The binder covers a largely helical patch on a DUF2829 domain-containing protein from Bacillota, where exposed hydrophobic side chains lie beside charged loops. It is a nanobody, and it meets this surface with its three CDR loops and part of its framework. All structures and binding changes here come from computational assessment of predicted interfaces, not from measurement.

Target sequence: MKFERAFKFMQAGEKIKLPSWGGYWYWDDEKKTVIMHTKDGKEMDIRETERVIYTLSNIFDDGWVLADEENCPELGGVATFGFDEAVKYLKRGFKVKRKGWNGKDQYIELATNVSFKTPNDEVINVDHADMGNKAVAFHGTSGIQLGWLVSQSDMLSNDWIFVED

Starting binder: EVQLVESGGGLVQPGGSLRLSCAASGGTISNSIMGWFRQAPGKEREFVAAIVQTYGIPAYADSVKGRFTISADNSKNTAYLQMNSLKPEDTAVYYCAKLDRAKRWDWGQGTLVTVSS

In silico complex, binder last:
């Protein structure tokens, strides 16, 4: 939602955040200001921030959500990210998934050193001009699929999360 | 094209007051972050104050907190900086700035404030 709408919810007693945040903002009715609850559990009046322009420029983001125990680390939840960040994390060796995937233990990870054996017992090492010997592995309910088929929904979603080991 | 015109700068004694004005034209301030920055000779431009006009949320640099007050008047399309208890360290060229939704900056030409006895 746009900040104008999120601000009205915040003044009504809700906590608001951007999806990637560990913390949240809320309204202090006595001080008539926004209190920032940081990812480190510290509370700060927004008027006291050292990085004023960076902090206030968040009002131009259209991705505001209500903060809760599902989406906010400081409330016991997990932060989410977009597909661009999911790909960066994949390349770093992290396991990632969509929060909205319904299958238990579904996730993607980067496979490296990919090879296969032919029926004639020959080992072929994968080597591609662009990908080298790498592939994206999808861990699904029916097993592992080497060569994950990304959808437009997966690419355009902002509900990507880490999978803990 | 947005244009910002500052006024109200001048020479003032320590402990004195000045009110700076920033009149905007070619665009409204109501959906913007309005700010004041300053640059002393031989120093980099530094943040002074900002206000999120629609929500009335002001913020200040530590060096001016309690002495300066930022405000804005949507009906006049103008931002203000009330500067009280001025110190020699406040001597600088003061710039009005507007940050819009596209994160584009518009800057004024600056107004000189000199605090000297």
């Amino acid at each position: 939602m746009k900040f104008e709408r999120a601000f009205k919810f915040m003044q009504a007693g809700e906590k608001i955040k951007l999806p990637s945040w560990g913390g949240y903002w809320y309204w202090d009715d006595e001080k008539k200001t926004v209190i920032m609850h940081t990812k480190d559990g510290k509370e700060m009046d927004i008027r006291e921030t050292e990085r004023v322009i960076y902090t206030l420029s968040n009002i131009f983001d259209d991705g505001w959500v209500l903060a809760d125990e599902e989406n906010c680390p400081e409330l016991g939840g997990v932060a989410t990210f977009g597909f661009d960040e999911a790909v960066k994390y994949l390349k770093r060796g992290f396991k990632v998934k969509r929060k909205g995937w319904n299958g238990k233990d579904q996730y993607i990870e980067l496979a490296t050193n990919v090879s296969f054996k032919t029926p004639n017992d020959e080992v072929i090492n994968v080597d591609h001009a662009d990908m080298g010997n790498k592939a994206v592995a999808f861990h699904g309910t029916s097993g592992i699929q080497l060569g994950w088929l990304v959808s437009q929904s997966d690419m355009l979603s902002n509900d990507w999360i880490f999978v803990e080991d | 094209e947005v244009q910002l015109v500052e006024s109200g700068g001048g020479l003032v004694q320590p402990g004195g007051s000045l009110r700076l004005s920033c009149a905007a034209s070619g665009g409204t301030i109501s959906n913007s972050i309005m700010g004041w920055f300053r640059q002393a000779p031989g120093k980099e431009r530094e943040f002074v104050a900002a206000i999120v006009q629609t929500y009335g949320i002001p913020a200040y640099a530590d060096s001016v907190k309690g002495r300066f007050t930022i405000s804005a008047d949507n009906s006049k399309n103008t931002a203000y900086l009330q500067m009280n208890s001025l110190k020699p360290e406040d001597t600088a060229v003061y710039y009005c700035a507007k940050l819009d939704r596209a994160k584009r900056w518009d800057w004024g030409q600056g107004t000189l404030v000199t605090v000297s006895s």

Residues are numbered sequentially along each chain, not by an antibody scheme. Each design is built on the current lead, initially the starting binder, and compared with it.

The first design makes D100M in CDR3, where the binder's Asp100 only grazes target Phe60. The prediction for D100M against this target is strongly unfavorable. No reliable bound arrangement emerges, so there are no new contacts to interpret. The aspartate may matter more for the shape of its loop than for direct contact.

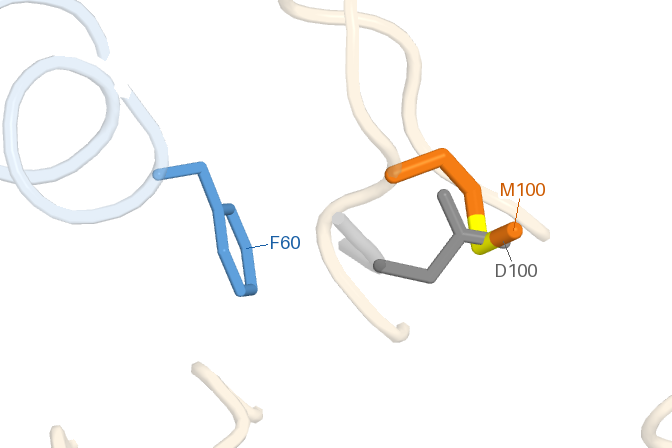
D100M beside target Phe60, with the old side chain in gray, the new one in orange and the target in blue. Dashes in these pictures mark polar contacts in a single prediction; the discussion ignores those that don't recur across predictions.

Next door in CDR3, L99M replaces a leucine resting against target Phe60. Applied to this binder, it is predicted to benefit binding, and the design becomes the current lead. Met99 keeps the Phe60 contact, while binder Lys103 now meets target Ser57. An unbranched, flexible side chain may let the loop settle more comfortably against the helix.

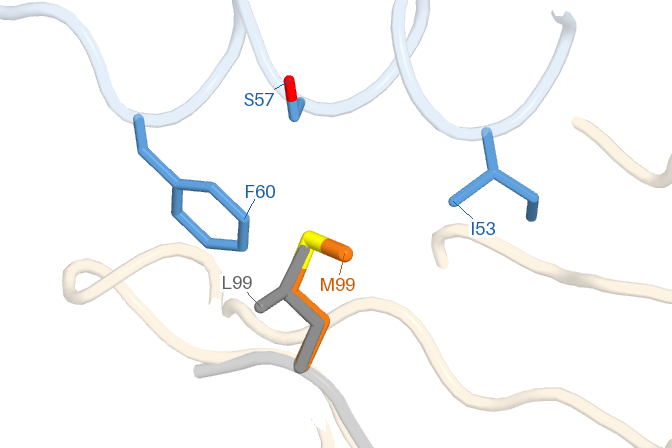
L99M with target Ile53, Ser57 and Phe60.

W105F shrinks the CDR3 aromatic ring that lies against target Ile53. Following this change, the modelled complex shows impaired binding. Phe105 still touches Ile53 and binder Ala59 gains target Arg47, but framework Phe47 loses its contact with Ile53. In this setting, the smaller ring may loosen the surrounding packing.

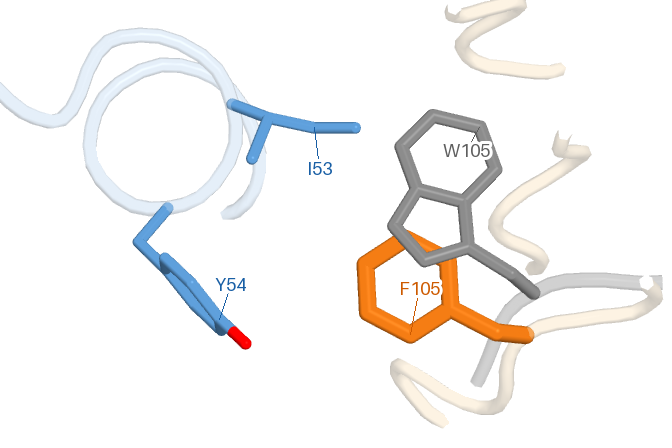
W105F with target Ile53 and Tyr54.

P58I is examined in CDR2, where the proline makes only glancing contact with target Arg47. Predicted binding is greatly enhanced, and the change joins L99M in the current lead. Ile58 itself hardly reaches Arg47, but binder Ala50, Ala59 and Met99 gain contacts with target Ile53, Arg47 and Ser57, respectively. Lifting proline's backbone constraint probably helps other residues seat themselves.

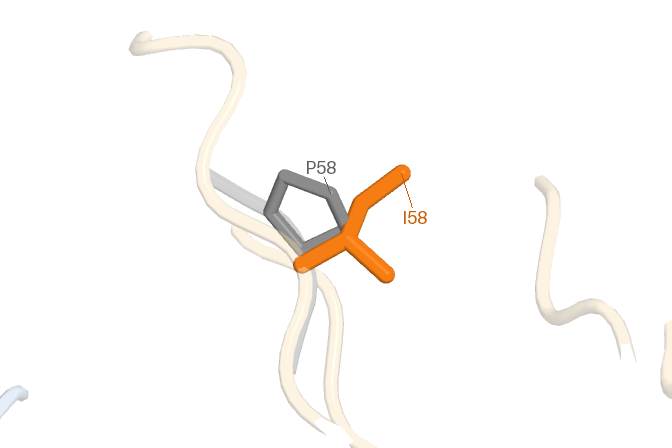
P58I, with no target residue near enough to draw.

I58Q puts a polar amide in place of that isoleucine, which just brushes target Arg47. The computed verdict is essentially no effect, and Ile58 stays. Gln58 is similarly peripheral, though binder Tyr55 gains a hydrogen bond to the backbone of target Glu4. That such different residues perform alike suggests the earlier gain owes more to losing proline than to adding a hydrophobic group.

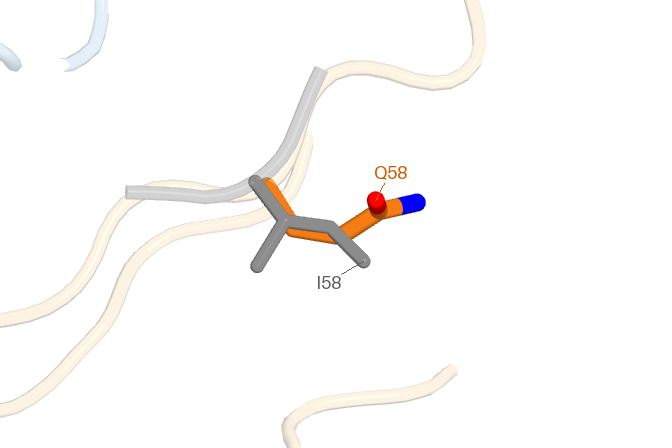
I58Q, with no target residue within drawing range.

K103F replaces a CDR3 lysine that lies along target Ser57 and Phe60 and forms a salt bridge with target Asp61. The change is predicted to be detrimental to binding. Phe103 retains only Ser57, and binder Met99 loses its own contact with that serine. Lysine likely suits this spot because its chain can pack against the helix while its charged tip pairs with the acid.

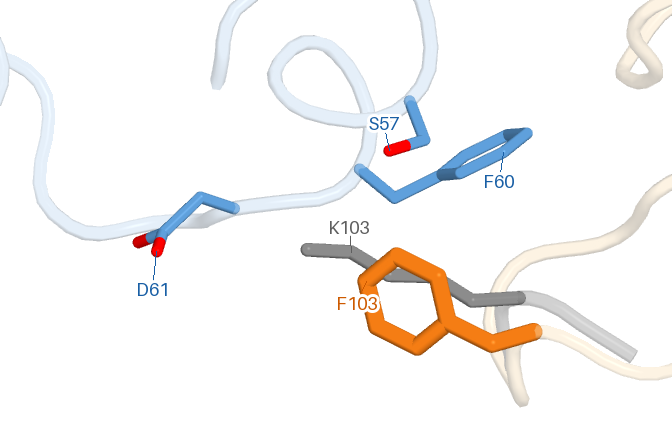
K103F with target Ser57, Phe60 and Asp61.

In CDR1, I33Y alters a residue nestled among target Ile53, Leu56, Ser57, Ile59 and Phe60. Afterward, the complex shows severely impaired binding in the model. Tyr33 keeps Ile53, Leu56 and Phe60, while binder Ala50 and Val52 lose target Ile53 and Leu56, respectively. Binder Ile57 picks up target Ile46, and binder Asp62 no longer sits near the like charge of target Glu48, but these apparently do not compensate. The ring is probably too bulky for the site.

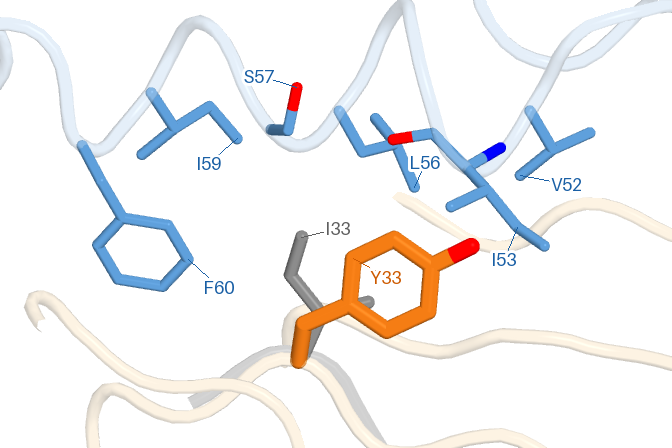
I33Y with target Val52, Ile53, Leu56, Ser57, Ile59 and Phe60.

Here N31L is examined, at a CDR1 asparagine that skims target Phe60. Computed binding is about the same, and the change is not kept. Leu31 makes equally little contact, so the position seems too far out for added hydrophobicity to pay.

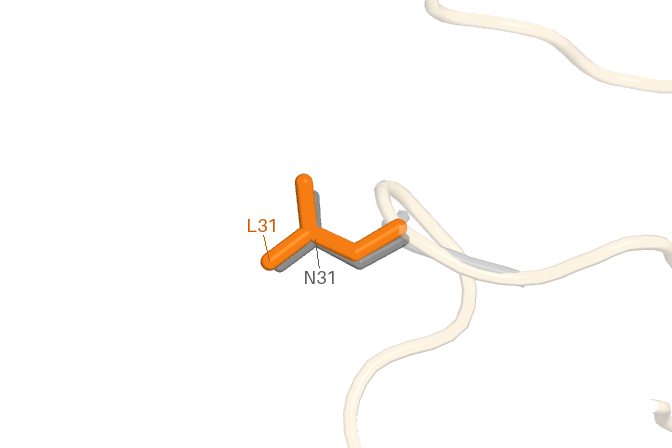
N31L, with no target residue close enough to show.

D100K reverses the charge of the CDR3 aspartate at the fringe of target Phe60. For this target, the prediction is strongly unfavorable. Lys100 remains marginal, but binder Arg101 loses both its Phe60 contact and its salt bridge to target Asp62, and binder Ile33 loses target Ser57. This fits a role for Asp100 in positioning its neighbors.

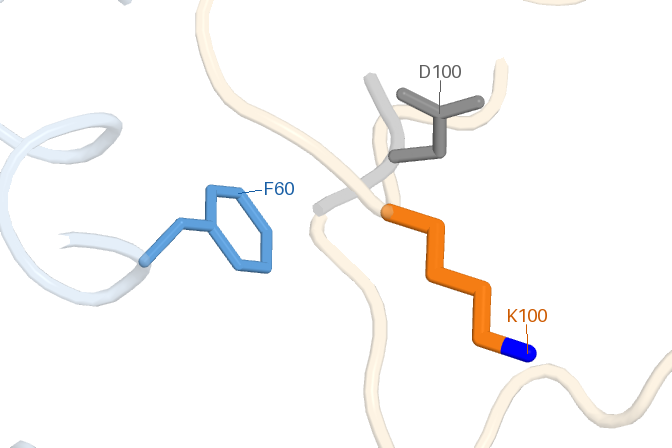
D100K beside target Phe60.

Y55W enlarges the CDR2 tyrosine that sits against target Phe3, Glu4, Phe7 and Ile59. Applied to the current lead, it is predicted to be highly detrimental. Trp55 touches the same residues, so the contacts alone do not explain the loss.

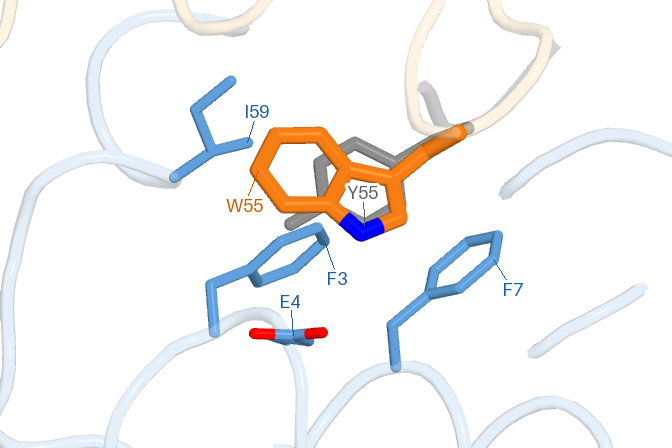
Y55W with target Phe3, Glu4, Phe7 and Ile59.

W105F returns, now on a binder carrying Ile58, with Trp105 still against target Ile53. Following the change, the modelled complex shows improved binding, and this design becomes the current lead. Phe105 reaches target Tyr54 as well as Ile53. Binder Tyr55 gains the hydrogen bond to target Glu4's backbone, although binder Met99 gives up target Phe60. Only P58I separates this design from the earlier W105F design, so the altered CDR2 may seat the binder in a way that suits the smaller ring.

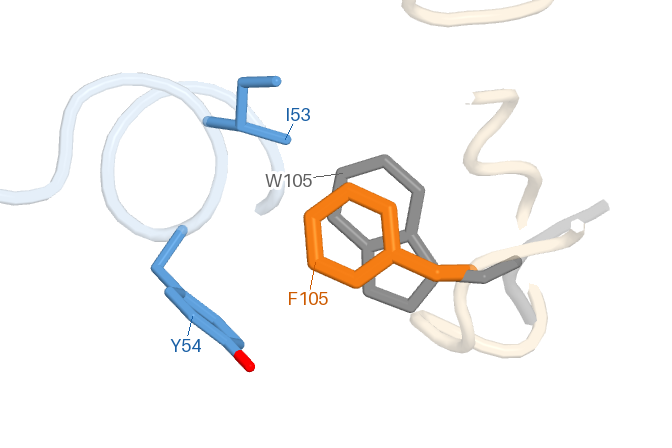
W105F alongside target Ile53 and Tyr54.

Y55A strips the ring from binder Tyr55, which now combines that hydrogen bond with packing against target Phe3, Glu4, Phe7 and Ile59. Predicted binding is diminished. Ala55 touches only the two phenylalanines, while binder Ile57 gains target Ile46. A methyl group probably covers too little of this patch.

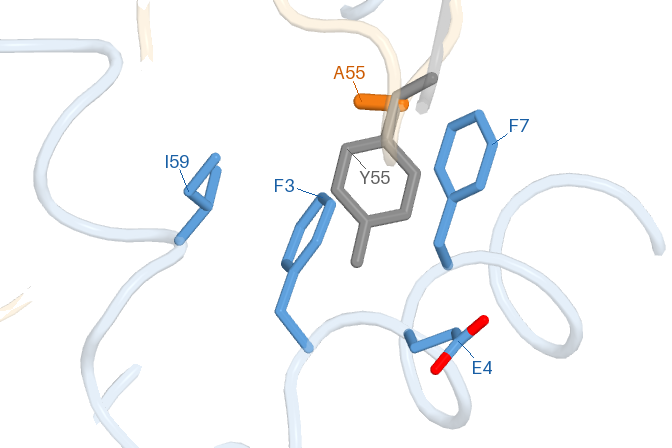
Y55A with target Phe3, Glu4, Phe7 and Ile59.

F105S swaps the CDR3 ring covering target Ile53 and Tyr54 for a small polar side chain. The computed effect is unfavorable. Ser105 has no consistent contact with the target, and binder Tyr55 loses its hydrogen bond, though binder Met99 regains target Phe60. The site appears to need a nonpolar side chain large enough to reach it.

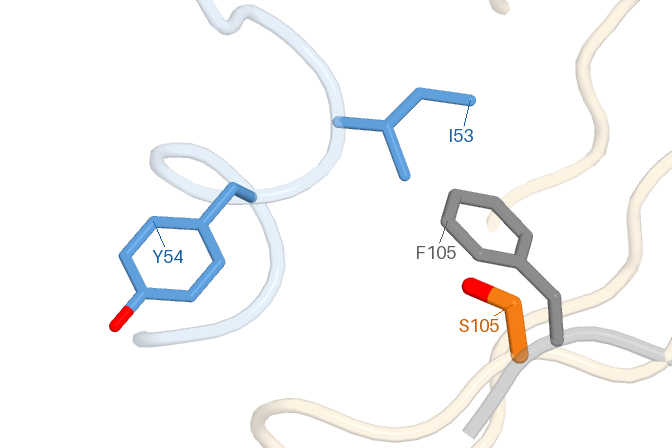
F105S with target Ile53 and Tyr54.

Y55W is tried with Phe105 in place, replacing the binder tyrosine that touches target Phe3, Glu4, Phe7 and Ile59. It is predicted to be detrimental again, though less severely. Trp55 keeps the first three contacts but loses Ile59 and the hydrogen bond to Glu4. The larger indole may fit awkwardly in both backgrounds.

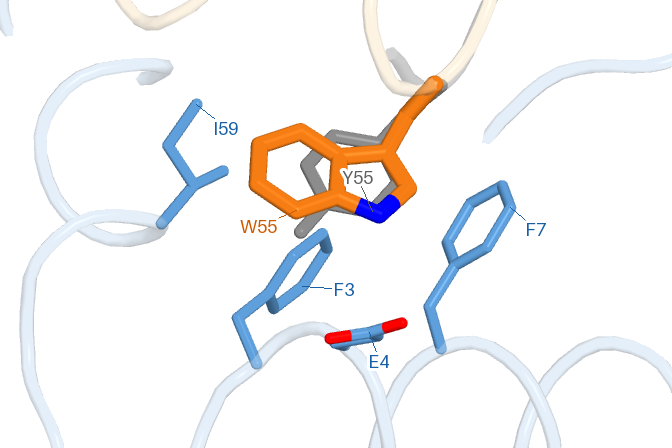
Y55W alongside target Phe3, Glu4, Phe7 and Ile59.

I33L moves the branch point of the CDR1 side chain that contacts target Ile53, Leu56, Ser57, Ile59 and Phe60. The resulting complex shows impaired predicted binding. Leu33 holds only Leu56 and Phe60. Elsewhere, binder Val52 trades target Leu56 for Ile59, binder Met99 trades target Ile53 for Phe60, and binder Tyr55 loses its hydrogen bond. Since leucine and isoleucine are the same size, shape is the likely issue.

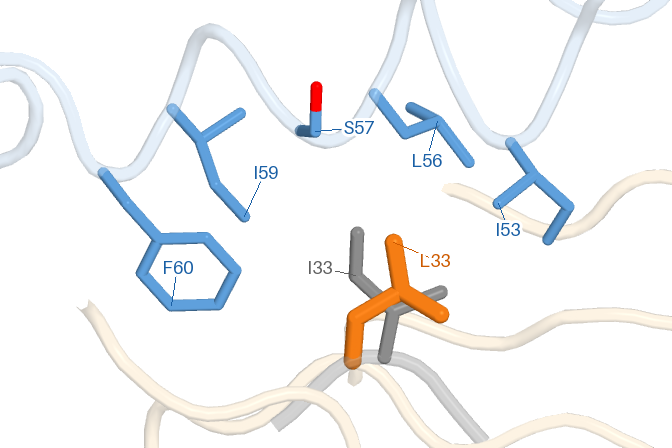
I33L with target Ile53, Leu56, Ser57, Ile59 and Phe60.

Y55I tests a branched aliphatic group where the binder's tyrosine meets target Phe3, Glu4, Phe7 and Ile59. Modelled binding is largely unaffected, and the current lead keeps Tyr55. Ile55 contacts only Phe3 and Phe7, without the hydrogen bond. Binder Ile57 leaves target Leu56 for Thr33 and Arg47, while binder Ile33 and Ala59 lose target Ile59 and Val52, respectively. Hydrophobic bulk and the new Ile57 contacts may offset the losses.

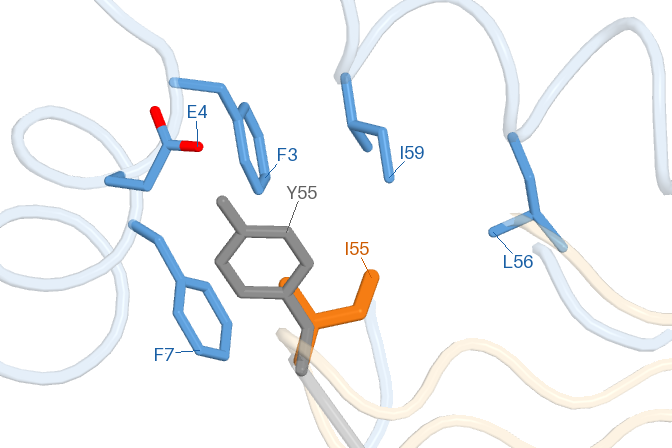
Y55I with target Phe3, Glu4, Phe7, Leu56 and Ile59.

D100Y places an aromatic ring where the binder's aspartate lightly touches target Phe60. The predicted effect is strongly unfavorable. Tyr100 scarcely engages Phe60, binder Ile33 and Ala50 lose target Ser57 and Ile53, respectively, and binder Tyr55 loses its hydrogen bond. With methionine, lysine and tyrosine all faring poorly, a structural role for the aspartate is plausible.

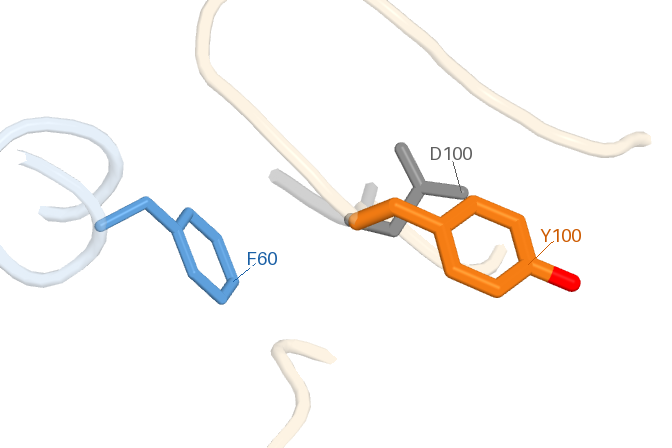
D100Y beside target Phe60.

Y55V puts a short branched side chain in place of the CDR2 tyrosine spanning target Phe3, Glu4, Phe7 and Ile59. On this binder, it is predicted to be detrimental. Val55 retains only Phe3 and Phe7 and lacks the hydrogen bond. Isoleucine has those same partners, so they do not explain the difference, but valine may be just too small.

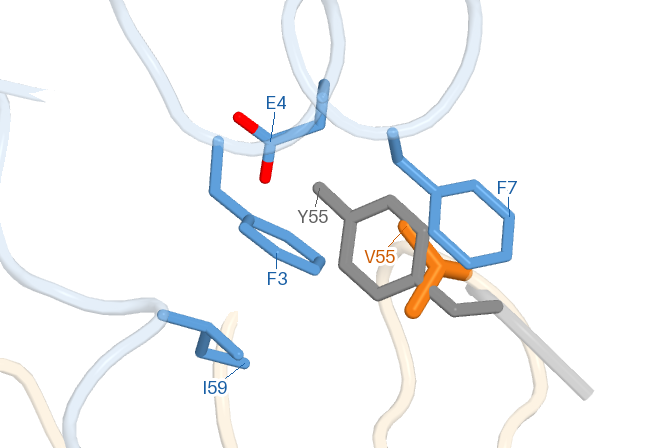
Y55V with target Phe3, Glu4, Phe7 and Ile59.

The best design overall carries L99M, P58I and W105F. It is predicted to bind far better than the starting binder, with a confidently modelled interface.

Final binder: EVQLVESGGGLVQPGGSLRLSCAASGGTISNSIMGWFRQAPGKEREFVAAIVQTYGIIAYADSVKGRFTISADNSKNTAYLQMNSLKPEDTAVYYCAKMDRAKRFDWGQGTLVTVSS

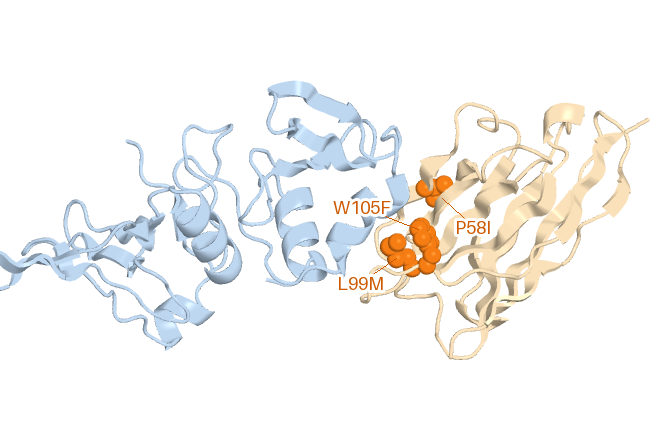
The final complex, with the target in pale blue, the binder in pale orange and the side chains changed by L99M, P58I and W105F as orange spheres.

The predictions favor closely fitted hydrophobic cover over the target helix from Val52 to Phe60. Binder Ile33 is central, and neither leucine nor tyrosine substitutes for it. Binder Met99 and Phe105 cover target Ile53 and Tyr54, with binder Phe37, Phe47 and Ala50 also surrounding Ile53. At binder position 55, tyrosine or isoleucine suits target Phe3 and Phe7, whereas tryptophan seems too large and alanine and valine too small. Around this core, binder Lys65, Arg101 and Lys103 pair with target Glu48, Asp62 and Asp61, respectively, though only Lys103 is tested directly.

The predictions also favor keeping binder Asp100 and replacing proline at binder position 58 with isoleucine or glutamine, although neither position makes much contact. At binder position 105 they favor a ring over serine, and phenylalanine over tryptophan only once P58I is present, so that side chain is best chosen together with CDR2.